# Binding a mixed surface: a nanobody against an SCP domain-containing protein

How does a binder grip a surface where acidic side chains lie beside greasy ones? Covering nonpolar atoms is favorable, but stripping water from a charge is costly unless a partner replaces it. Our target, an SCP domain-containing protein from Sorangium cellulosum, poses this problem with helical aspartates and glutamates next to a methionine and a tyrosine, flanked by loops.

Target sequence: MGGASTGGEPAGGSSESAGTASGGASAGAGGANGGAGGASGGAGGASGGTGGGGACVKNLACKLDPPPSTGDLAQDCVDRINQFLTQCACLPALKRREDGEACANEMAKYDAEHNMAHAGIRAKICEPGGSQNSCPGYSSNKQVIGLCMQQMWDEGPPPTADCTGDCYEMYGHFINMTDDSVTQVACGFYTTSSGKVWAVQNFTR

Starting nanobody (VHH): QVQLQESGGGLVQAGGSLRLSCAASGSISIGGKVTWYRQAPGKQREWVATMNGKGKTLYASSVEGRFTLSRDNAKNTVYLQMNSLKPEDTAVYYCNLRNSYGEYWGQGTQVTVSS

Backbone model:
């Protein structure tokens, strides 16, 4: 199952496998239209940055090494998202939502115990507040921050502003990260007894 | 160094077919996300179709049902089969590849559909 994808598994939402929850677009999927809209044309419509009056120049194809670790994994996750948003997409940074981290951690644990990305959000074990991205069963915290989150970014941009259904399944992690109605993110982590790391990022308005 | 190259364009009558190729160099895998765009004279570049690394495809509404993407990993190539061509399909067609190493563009291939 893609949820048990270790080391190098592309973005979470491994609903591609039979018998797994196909909740890549989880509860937040309802708002999926917003993300694509905010990033669609402006994200360079698949061709690149808009260049401009000496401000940030969009390069949505960016490949970035993560910032140095702060020693706080939730902060490292927020910093990674904001690296992509501010440096590649020229979008505002998200605030770290500390009061959502307990729920995010519970969801990562629940997903790991069920070997299924997005299981906790589908089961409504707590209130995530919006959409969710998932890194199921990576080999380390570094692989979540460095590889998983780059793979999520590499999905986009979507080709149209109205990216729903099959389009959202293809671009959904990027769409959730770039949703212009989102202002905050809560990152959660769980390491299994075998050393695999499950992570989620819960985006809220 | 040559990284991504389109071919297969040309002149064709309306109703006809062409197959475009997007070939990556032997050192670069076509196994990432491949997107076709086209640009007609005086118009903005528009999205045509995308195939992700897992083989899932999406098509612009203007070409759905007429164009089909496929990938041949042995030849390191993605194809765009274009059937039932119309004069409004006339454009330069560009291939874009995003994989784990970066983003690559071809130089484009001209498709001209005569009425």
């Amino acid at each position: 199952m893609g949820g048990a994808s270790t080391g190098g598994e592309p973005a979470g939402g491994s609903s591609e496998s039979a018998g797994t929850a196909s909740g890549g677009a989880s509860a937040g999927a309802g708002g999926a239209n917003g993300g694509a809209g905010g990033a669609s044309g402006g994200a360079g419509g698949a061709s690149g940055g808009t260049g401009g009056g000496g401000a940030c120049v969009k390069n949505l194809a960016c490949k970035l090494d993560p910032p140095p670790s702060t020693g706080d994994l939730a902060q490292d996750c927020v910093d990674r998202i904001n690296q992509f948003l501010t440096q590649c997409a020229c979008l505002p940074a998200l605030k770290r939502r500390e009061d959502g981290e307990a729920c995010a951690n519970e969801m990562a644990k629940y997903d790991a115990e069920h070997n299924m990305a997005h299981a906790g959000i589908r089961a409504k074990i707590c209130e995530p507040g919006g959409s969710q991205n998932s890194c199921p069963g990576y080999s380390s915290n570094k692989q979540v921050i460095g590889l998983c989150m780059q793979q999520m970014w590499d999905e986009g941009p979507p080709p149209t502003a109205d990216c729903t259904g099959d389009c959202y399944e293809m671009y959904g992690h990027f769409i959730n990260m770039t949703d212009d109605s989102v202002t905050q993110v809560a990152c959660g982590f769980y390491t299994t007894s075998s050393g695999k790391v499950w992570a989620v990022q819960n985006f809220t308005r | 160094q040559v990284q991504l190259q389109e071919s297969g364009g040309g002149l064709v009558q309306a109703g006809g077919s062409l197959r475009l190729s997007c070939a990556a160099s032997g050192s670069i895998s076509i196994g990432g996300k491949v997107t076709w765009y086209r640009q007609a004279p005086g118009k903005q570049r528009e999205w045509v179709a995308t195939m992700n690394g897992k083989g899932k495809t999406l098509y612009a509404s203007s070409v759905e049902g007429r164009f089909t993407l496929s990938r041949d990993n042995a030849k390191n190539t993605v194809y765009l089969q274009m059937n039932s061509l119309k004069p409004e399909d006339t454009a330069v067609y560009y291939c874009n590849l995003r994989n784990s190493y970066g983003e690559y563009w071809g130089q484009g291939t001209q498709v001209t559909v005569s009425s």

The structures and binding outcomes here are all computed, with no affinity measurements behind them. Numbering runs sequentially along each chain, not by an antibody scheme.

Initially, the binder's CDR2 loop lies against target Met170 and Asp166, CDR1 reaches the backbone of Asp154 and Glu155, and CDR3 meets the loop around Lys63. Mutations are always on the binder, and each mutant is made from and compared with the baseline, the best design so far.

## Mutant 1

Due to Lys33 to Arg and Asn99 to Gln, the predicted interaction is undermined. In the baseline, Lys33 hydrogen-bonds to the backbone of target Asp154 and Glu155, while the backbone of Asn99 bonds to target Lys63. Both replacements keep the chemistry but add length, which may fit poorly. The mutant has no reliable placement on the target.

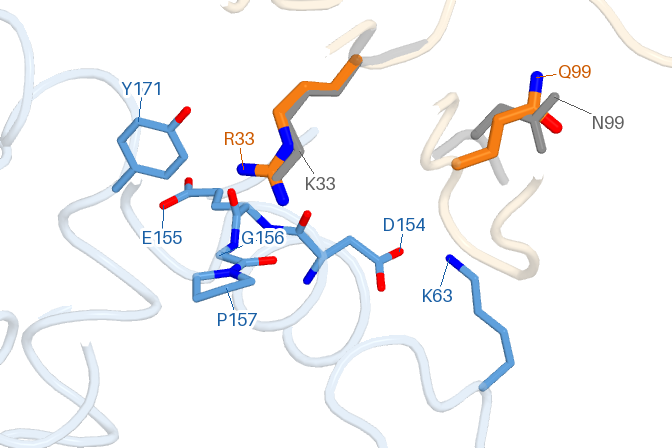
Lys33 to Arg and Asn99 to Gln are overlaid on the baseline pose near target Lys63, Asp154 and Glu155, with old side chains gray, new ones orange and target residues blue. These views use one predicted model apiece and draw its polar contacts as dashes; the discussion ignores those that don't recur across predictions.

## Mutant 2

Thr57 to Arg and Arg98 to His on the binder: predicted binding is down against the baseline. Thr57 only grazes target Met170, but Arg98 hydrogen-bonds to the backbone of target Leu60 and Gly156 and rests on Ala61. Histidine probably cannot span that distance, though the uncertain pose leaves this unconfirmed.

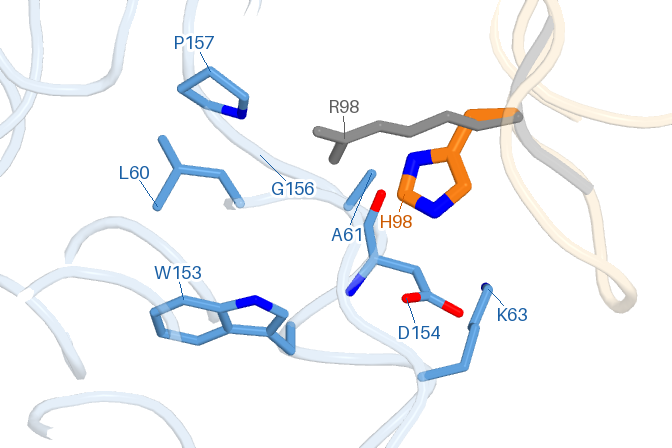
Arg98 to His is overlaid on the baseline pose near target Leu60, Ala61 and Gly156.

## Mutant 3

Leu58 to Ser, Arg98 to His and Tyr101 to Lys: a far worse binder, by prediction. Leu58 covers target Asp166, Cys167 and Met170, a patch that small, polar serine would likely leave exposed. Arginine is again removed, and Tyr101 had only brushed target Lys63. No dependable pose emerges.

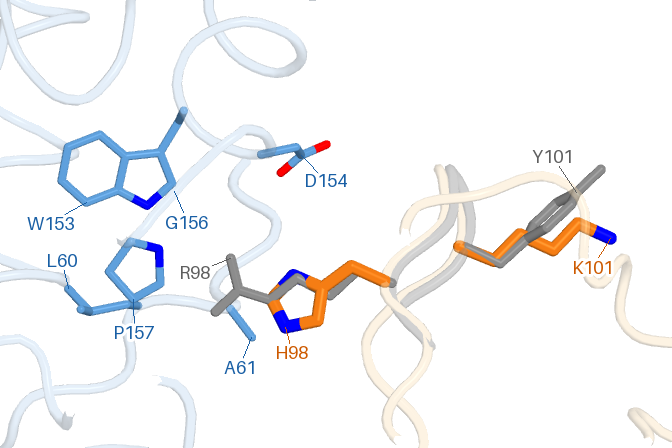
Arg98 to His and Tyr101 to Lys are overlaid on the baseline pose, with target Leu60, Ala61 and Gly156.

## Mutant 4

Due to Gly53 to Pro and Arg98 to Ser, the modelled interaction is reinforced. The binder shifts, and Ser98 hydrogen-bonds to target Lys63 in place of arginine's contacts. Removing a positive charge near that lysine may help. Position 53 has no persistent contact before or after, although proline could stiffen CDR2. We cannot divide the credit, and both mutations enter the baseline.

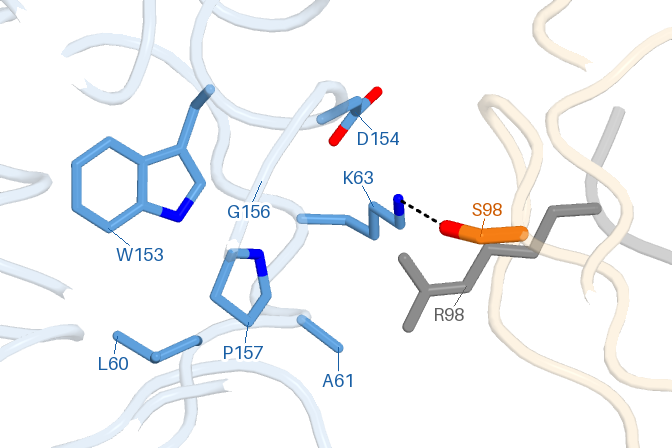
Arg98 to Ser is shown with target Leu60, Ala61, Lys63 and Gly156.

## Mutant 5

Leu58 to Ile and Ser98 to Gly on the binder: predicted binding falls far below the baseline. Glycine lacks the hydroxyl that serine offers target Lys63. Isoleucine stays greasy but branches nearer the backbone, perhaps fitting less well over target Cys167 and Met170. The binding geometry becomes uncertain.

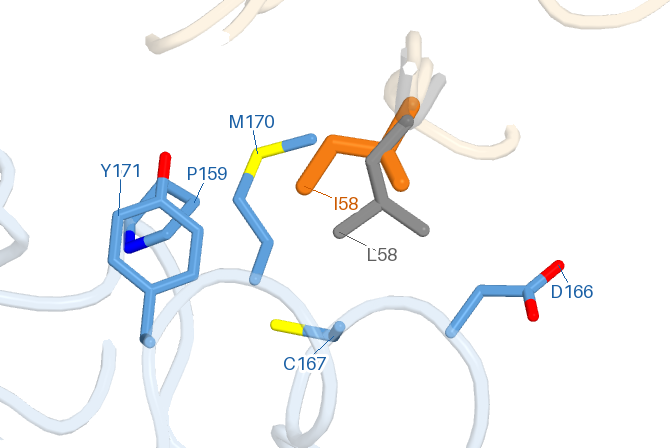
Leu58 to Ile is shown with target Asp166, Cys167 and Met170.

## Mutant 6

Thr50 to Leu and Ser100 to Leu: a much weaker predicted binder. Thr50 does two jobs, lying against target Met170 and hydrogen-bonding to Tyr171, and a leucine side chain cannot make that bond. Ser100 has only marginal contact with target Lys63. The mutant finds no convincing pose.

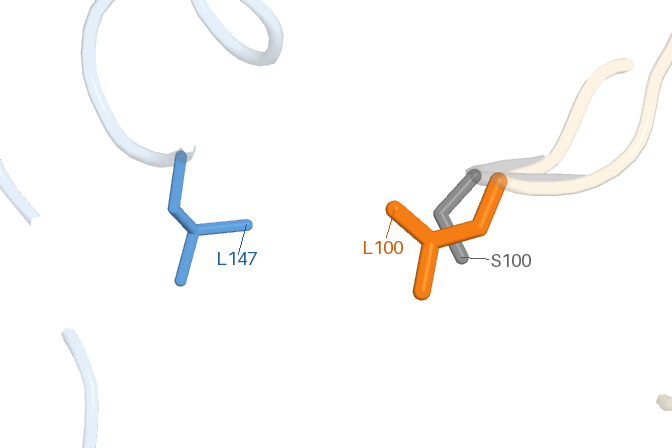
Ser100 to Leu is overlaid on the baseline pose near target Leu147.

## Mutant 7

Due to Lys33 to Gln and Thr57 to Gly, the predicted interaction is severely undermined. Lys33 now bonds to the backbone of target Asp154, Glu155 and Gly156. Glutamine may reproduce this poorly, while glycine at the peripheral position 57 could loosen CDR2. The model is too unsettled to distinguish these ideas.

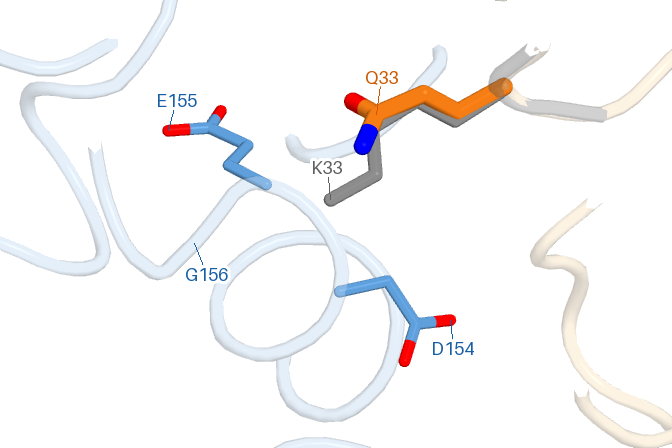
Lys33 to Gln is overlaid on the baseline pose near target Asp154, Glu155 and Gly156.

## Mutant 8

Leu58 to Phe and Glu103 to Asp on the binder: computed binding drops sharply from the baseline, with no trustworthy pose. Glu103 merely skims target Ala61, so suspicion falls on the rigid ring, which may crowd leucine's place against target Asp166, Cys167 and Met170.

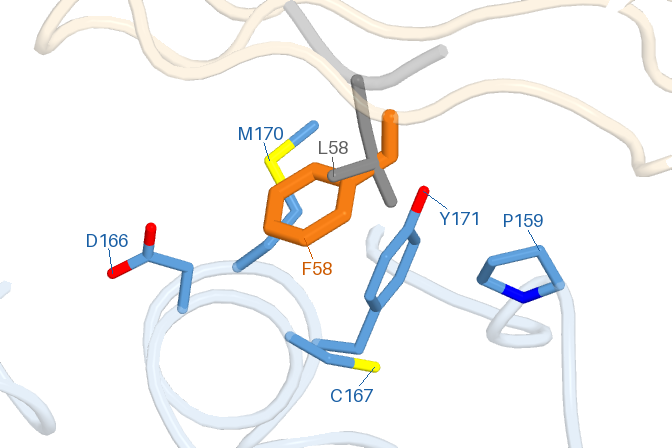
Leu58 to Phe is shown with target Asp166, Cys167 and Met170.

## Mutant 9

Lys33 to Thr, Asn52 to Glu and Leu58 to Asp: a far poorer binder in the prediction. Threonine is probably too short for lysine's backbone bonds. Asn52 and Leu58 both lie on target Met170, so their replacements would bring negative charges near target Asp166 and Glu169. Repulsion is plausible, although no clear pose shows it.

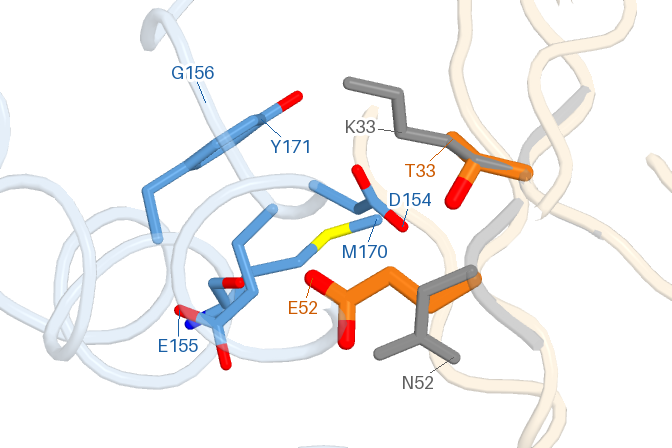
Lys33 to Thr and Asn52 to Glu are overlaid on the baseline pose near target Asp154, Glu155 and Met170.

## Mutant 10

Due to Ile28 to Val, Lys33 to Met and Thr57 to Tyr, the predicted interaction is strengthened. Met33 trades lysine's hydrogen bonds for packing against target Glu155 and Met170. A flexible, nonpolar chain may suit this spot because it can be buried without dehydrating a charge.

Position 28 still has no lasting contact, and position 57 still only grazes Met170. The pose moves, and binder Lys56 stops packing against target Glu169. Met33 is the likeliest contributor but is not tested alone. All three mutations carry forward.

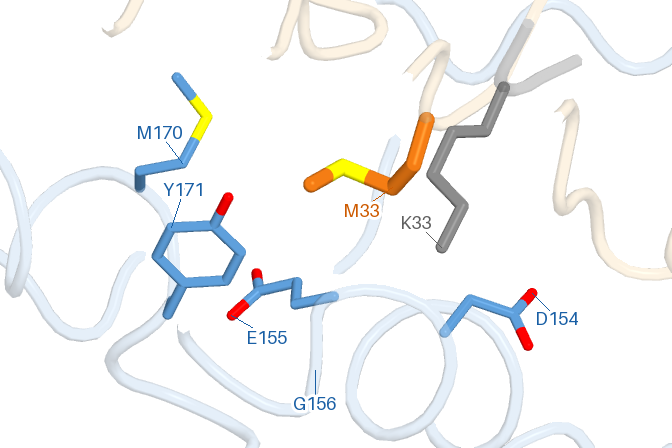
Lys33 to Met is shown with target Asp154, Glu155 and Met170.

## Mutant 11

Ser27 to Ala, Leu58 to Phe and Ser98 to Arg on the binder: predicted binding is far below the baseline. Ser27 has no regular target partner. Phenylalanine may again crowd target Asp166 and Cys167, and arginine replaces serine's bond to target Lys63 with a potentially repulsive charge. No reliable placement results.

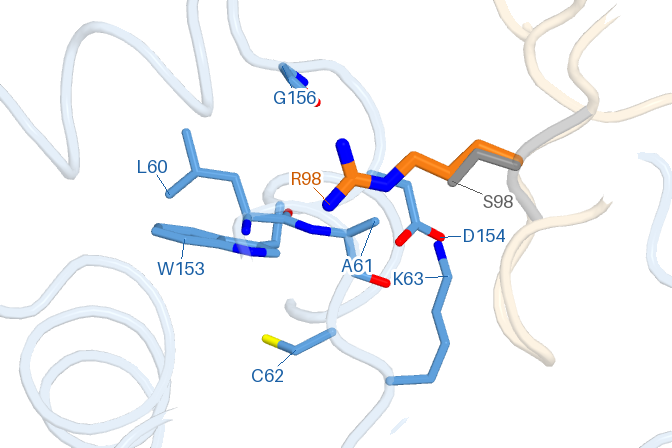
Ser98 to Arg is overlaid on the baseline pose near target Leu60, Ala61 and Lys63.

## Mutant 12

Lys56 to Thr and Tyr101 to Phe: a much worse binder as modelled, without a settled pose. In this baseline, Lys56 only brushes target Asp166 and Met170, and Tyr101 only brushes Gly38 and Lys63. Such light contacts do not explain the loss, though removing a positive charge near the acidic helix might matter.

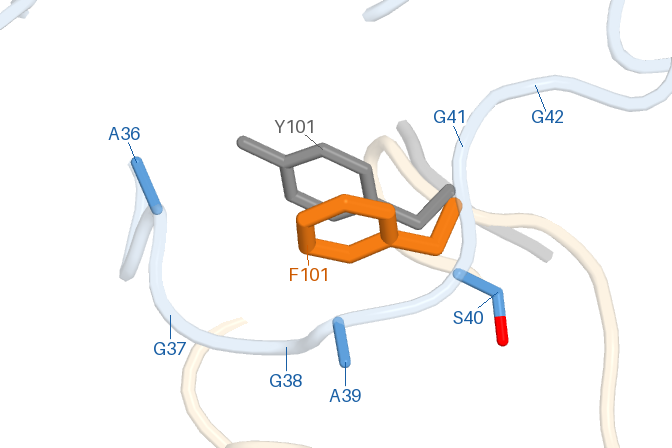
Tyr101 to Phe is overlaid on the baseline pose near target Gly37, Gly38 and Ala39.

## Mutant 13

Due to Gly31 to Asn and Tyr57 to Val, the computed interaction is reinforced. Gly31 had no stable contact, whereas Asn31 rests against target Gly7. Valine, like tyrosine, hardly reaches target Met170. The binder shifts, and its Lys56 regains packing against target Glu169. Either the added or the recovered contact could account for the gain. Both mutations join the baseline.

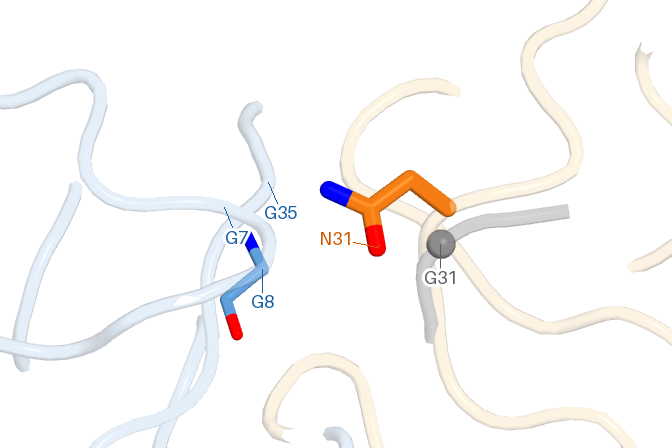
Gly31 to Asn is shown with target Gly7, Gly8 and Gly35.

## Mutant 14

Asn31 to Gln, Leu58 to Phe and Tyr101 to Leu on the binder: predicted binding is down steeply from the baseline. Longer glutamine could disturb the contact with target Gly7, while Tyr101 offers target Lys63 little contact to lose. Every mutant with Phe58 has lacked a credible pose, this one included, which suggests a poor fit on the target helix.

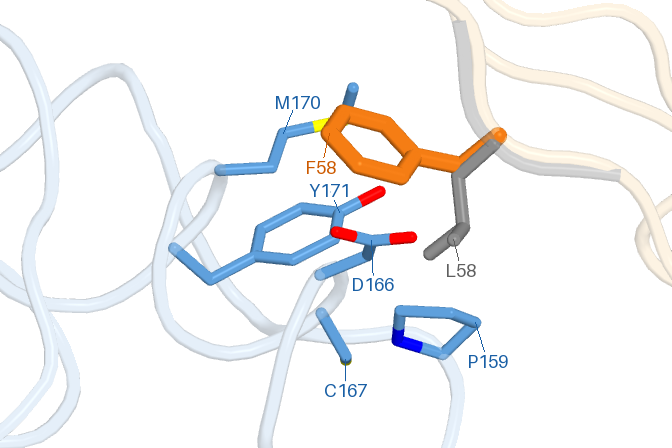
Leu58 to Phe is overlaid on the baseline pose near target Asp166, Cys167 and Met170.

## Mutant 15

Thr50 to Asn and Asn99 to Ser: a far weaker binder by computation, and one with an uncertain pose. Asn99 bonds to target Lys63 through its backbone, which serine could in principle preserve. Asparagine at 50 can hydrogen-bond but lacks threonine's methyl group, so it may not serve target Met170 and Tyr171 together.

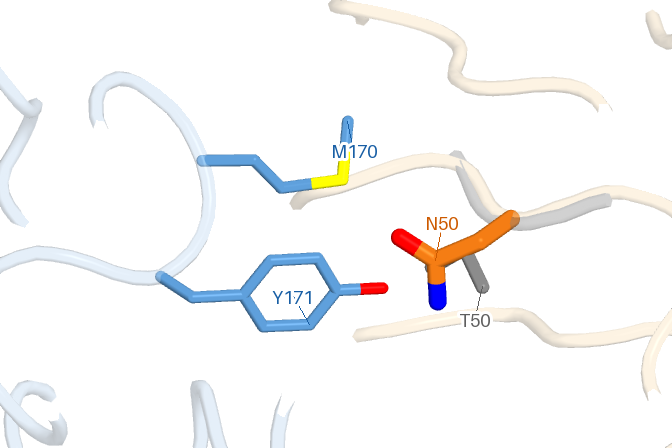
Thr50 to Asn is overlaid on the baseline pose near target Met170 and Tyr171.

## Mutant 16

Due to Pro53 to Val and Lys54 to Arg, the predicted interaction is greatly undermined. Previously, Pro53 grazed target Gly7 and Lys54 lay against Pro10. In the shifted pose, Val53 packs against target Ala11 and Arg54 hydrogen-bonds to its backbone. New contacts need not mean improvement: this glycine-rich target segment is probably mobile, and losing proline may relax CDR2.

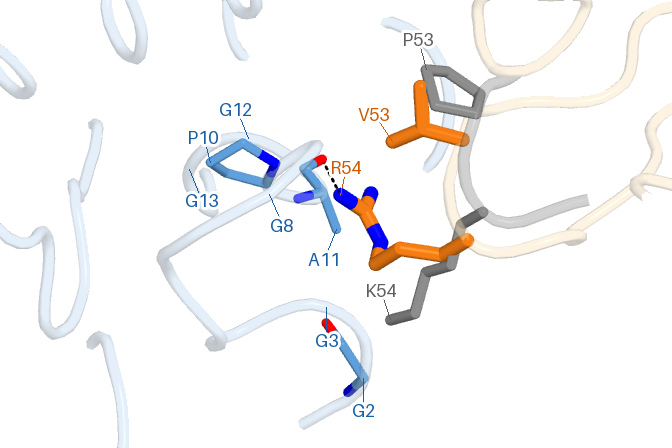
Pro53 to Val and Lys54 to Arg are shown with target Gly8, Pro10 and Ala11.

## Mutant 17

Pro53 to Asn and Lys54 to Ile on the binder: modelled binding falls well below the baseline. Proline's constraint is lost again, and branched isoleucine may not lie along target Pro10 as lysine does. With no dependable pose, both explanations remain inferences.

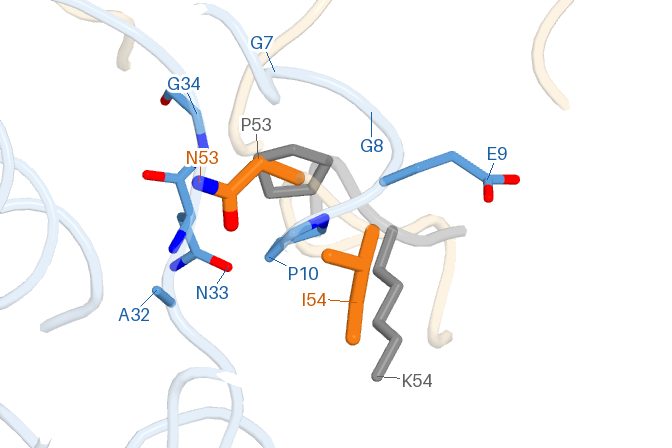
Pro53 to Asn and Lys54 to Ile are overlaid on the baseline pose near target Gly7 and Pro10.

## Mutant 18

Lys56 to Arg, Leu58 to Ser and Gly102 to Val: a much poorer predicted binder, with no clear placement. Lys56 forms salt bridges with target Asp166 and Glu169 while lying against Met170. Arginine keeps the charge but changes the geometry, and serine again removes leucine's nonpolar cover. Valine adds bulk where Gly102 skims target Lys63.

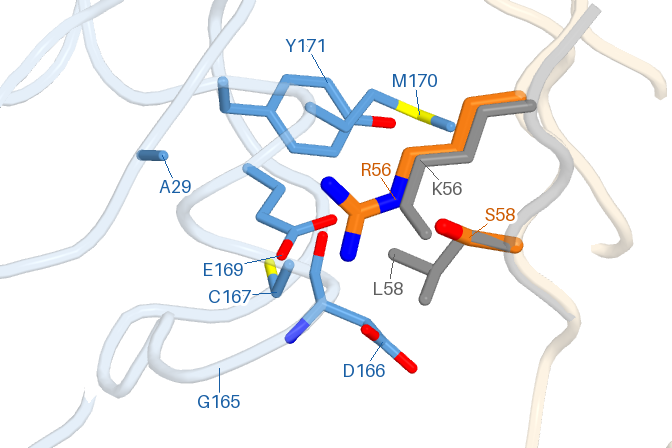
Lys56 to Arg and Leu58 to Ser are overlaid on the baseline pose near target Asp166, Glu169 and Met170.

## What this target wants from a binder

The best design is mutant 13, carrying Val28, Asn31, Met33, Pro53, Val57 and Ser98. It is predicted to bind far better than the starting nanobody, with moderate confidence in the modelled interface.

Final sequence: QVQLQESGGGLVQAGGSLRLSCAASGSVSINGMVTWYRQAPGKQREWVATMNPKGKVLYASSVEGRFTLSRDNAKNTVYLQMNSLKPEDTAVYYCNLSNSYGEYWGQGTQVTVSS

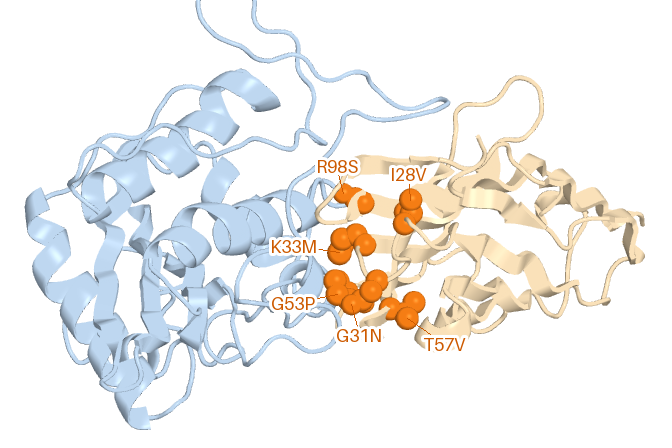
The final complex shows the target in pale blue and the binder in pale orange, with side chains that differ from the start as orange spheres.

The predictions favor surrounding target Met170 with binder Met33, Thr50, Asn52, Lys56 and Leu58. That means a flexible nonpolar chain at 33, a small hydroxyl-bearing residue at 50 for target Tyr171, a neutral amide at 52, and lysine at 56 for target Asp166 and Glu169. Every mutant that replaces Leu58 fares far worse, even with another nonpolar residue.

Around this center, the models favor serine at 98 and the backbone of Asn99 for target Lys63, with proline at 53. Binder Trp47 rests on target Pro159 and Glu103 on Ala61, while Asn31 and Lys54 touch the probably flexible N-terminal segment.

The predictions discourage acidic residues facing the acidic helix, extra bulk at 50 or 58, and a return to arginine at 98. Because every mutant combines mutations, each of these preferences remains an inference.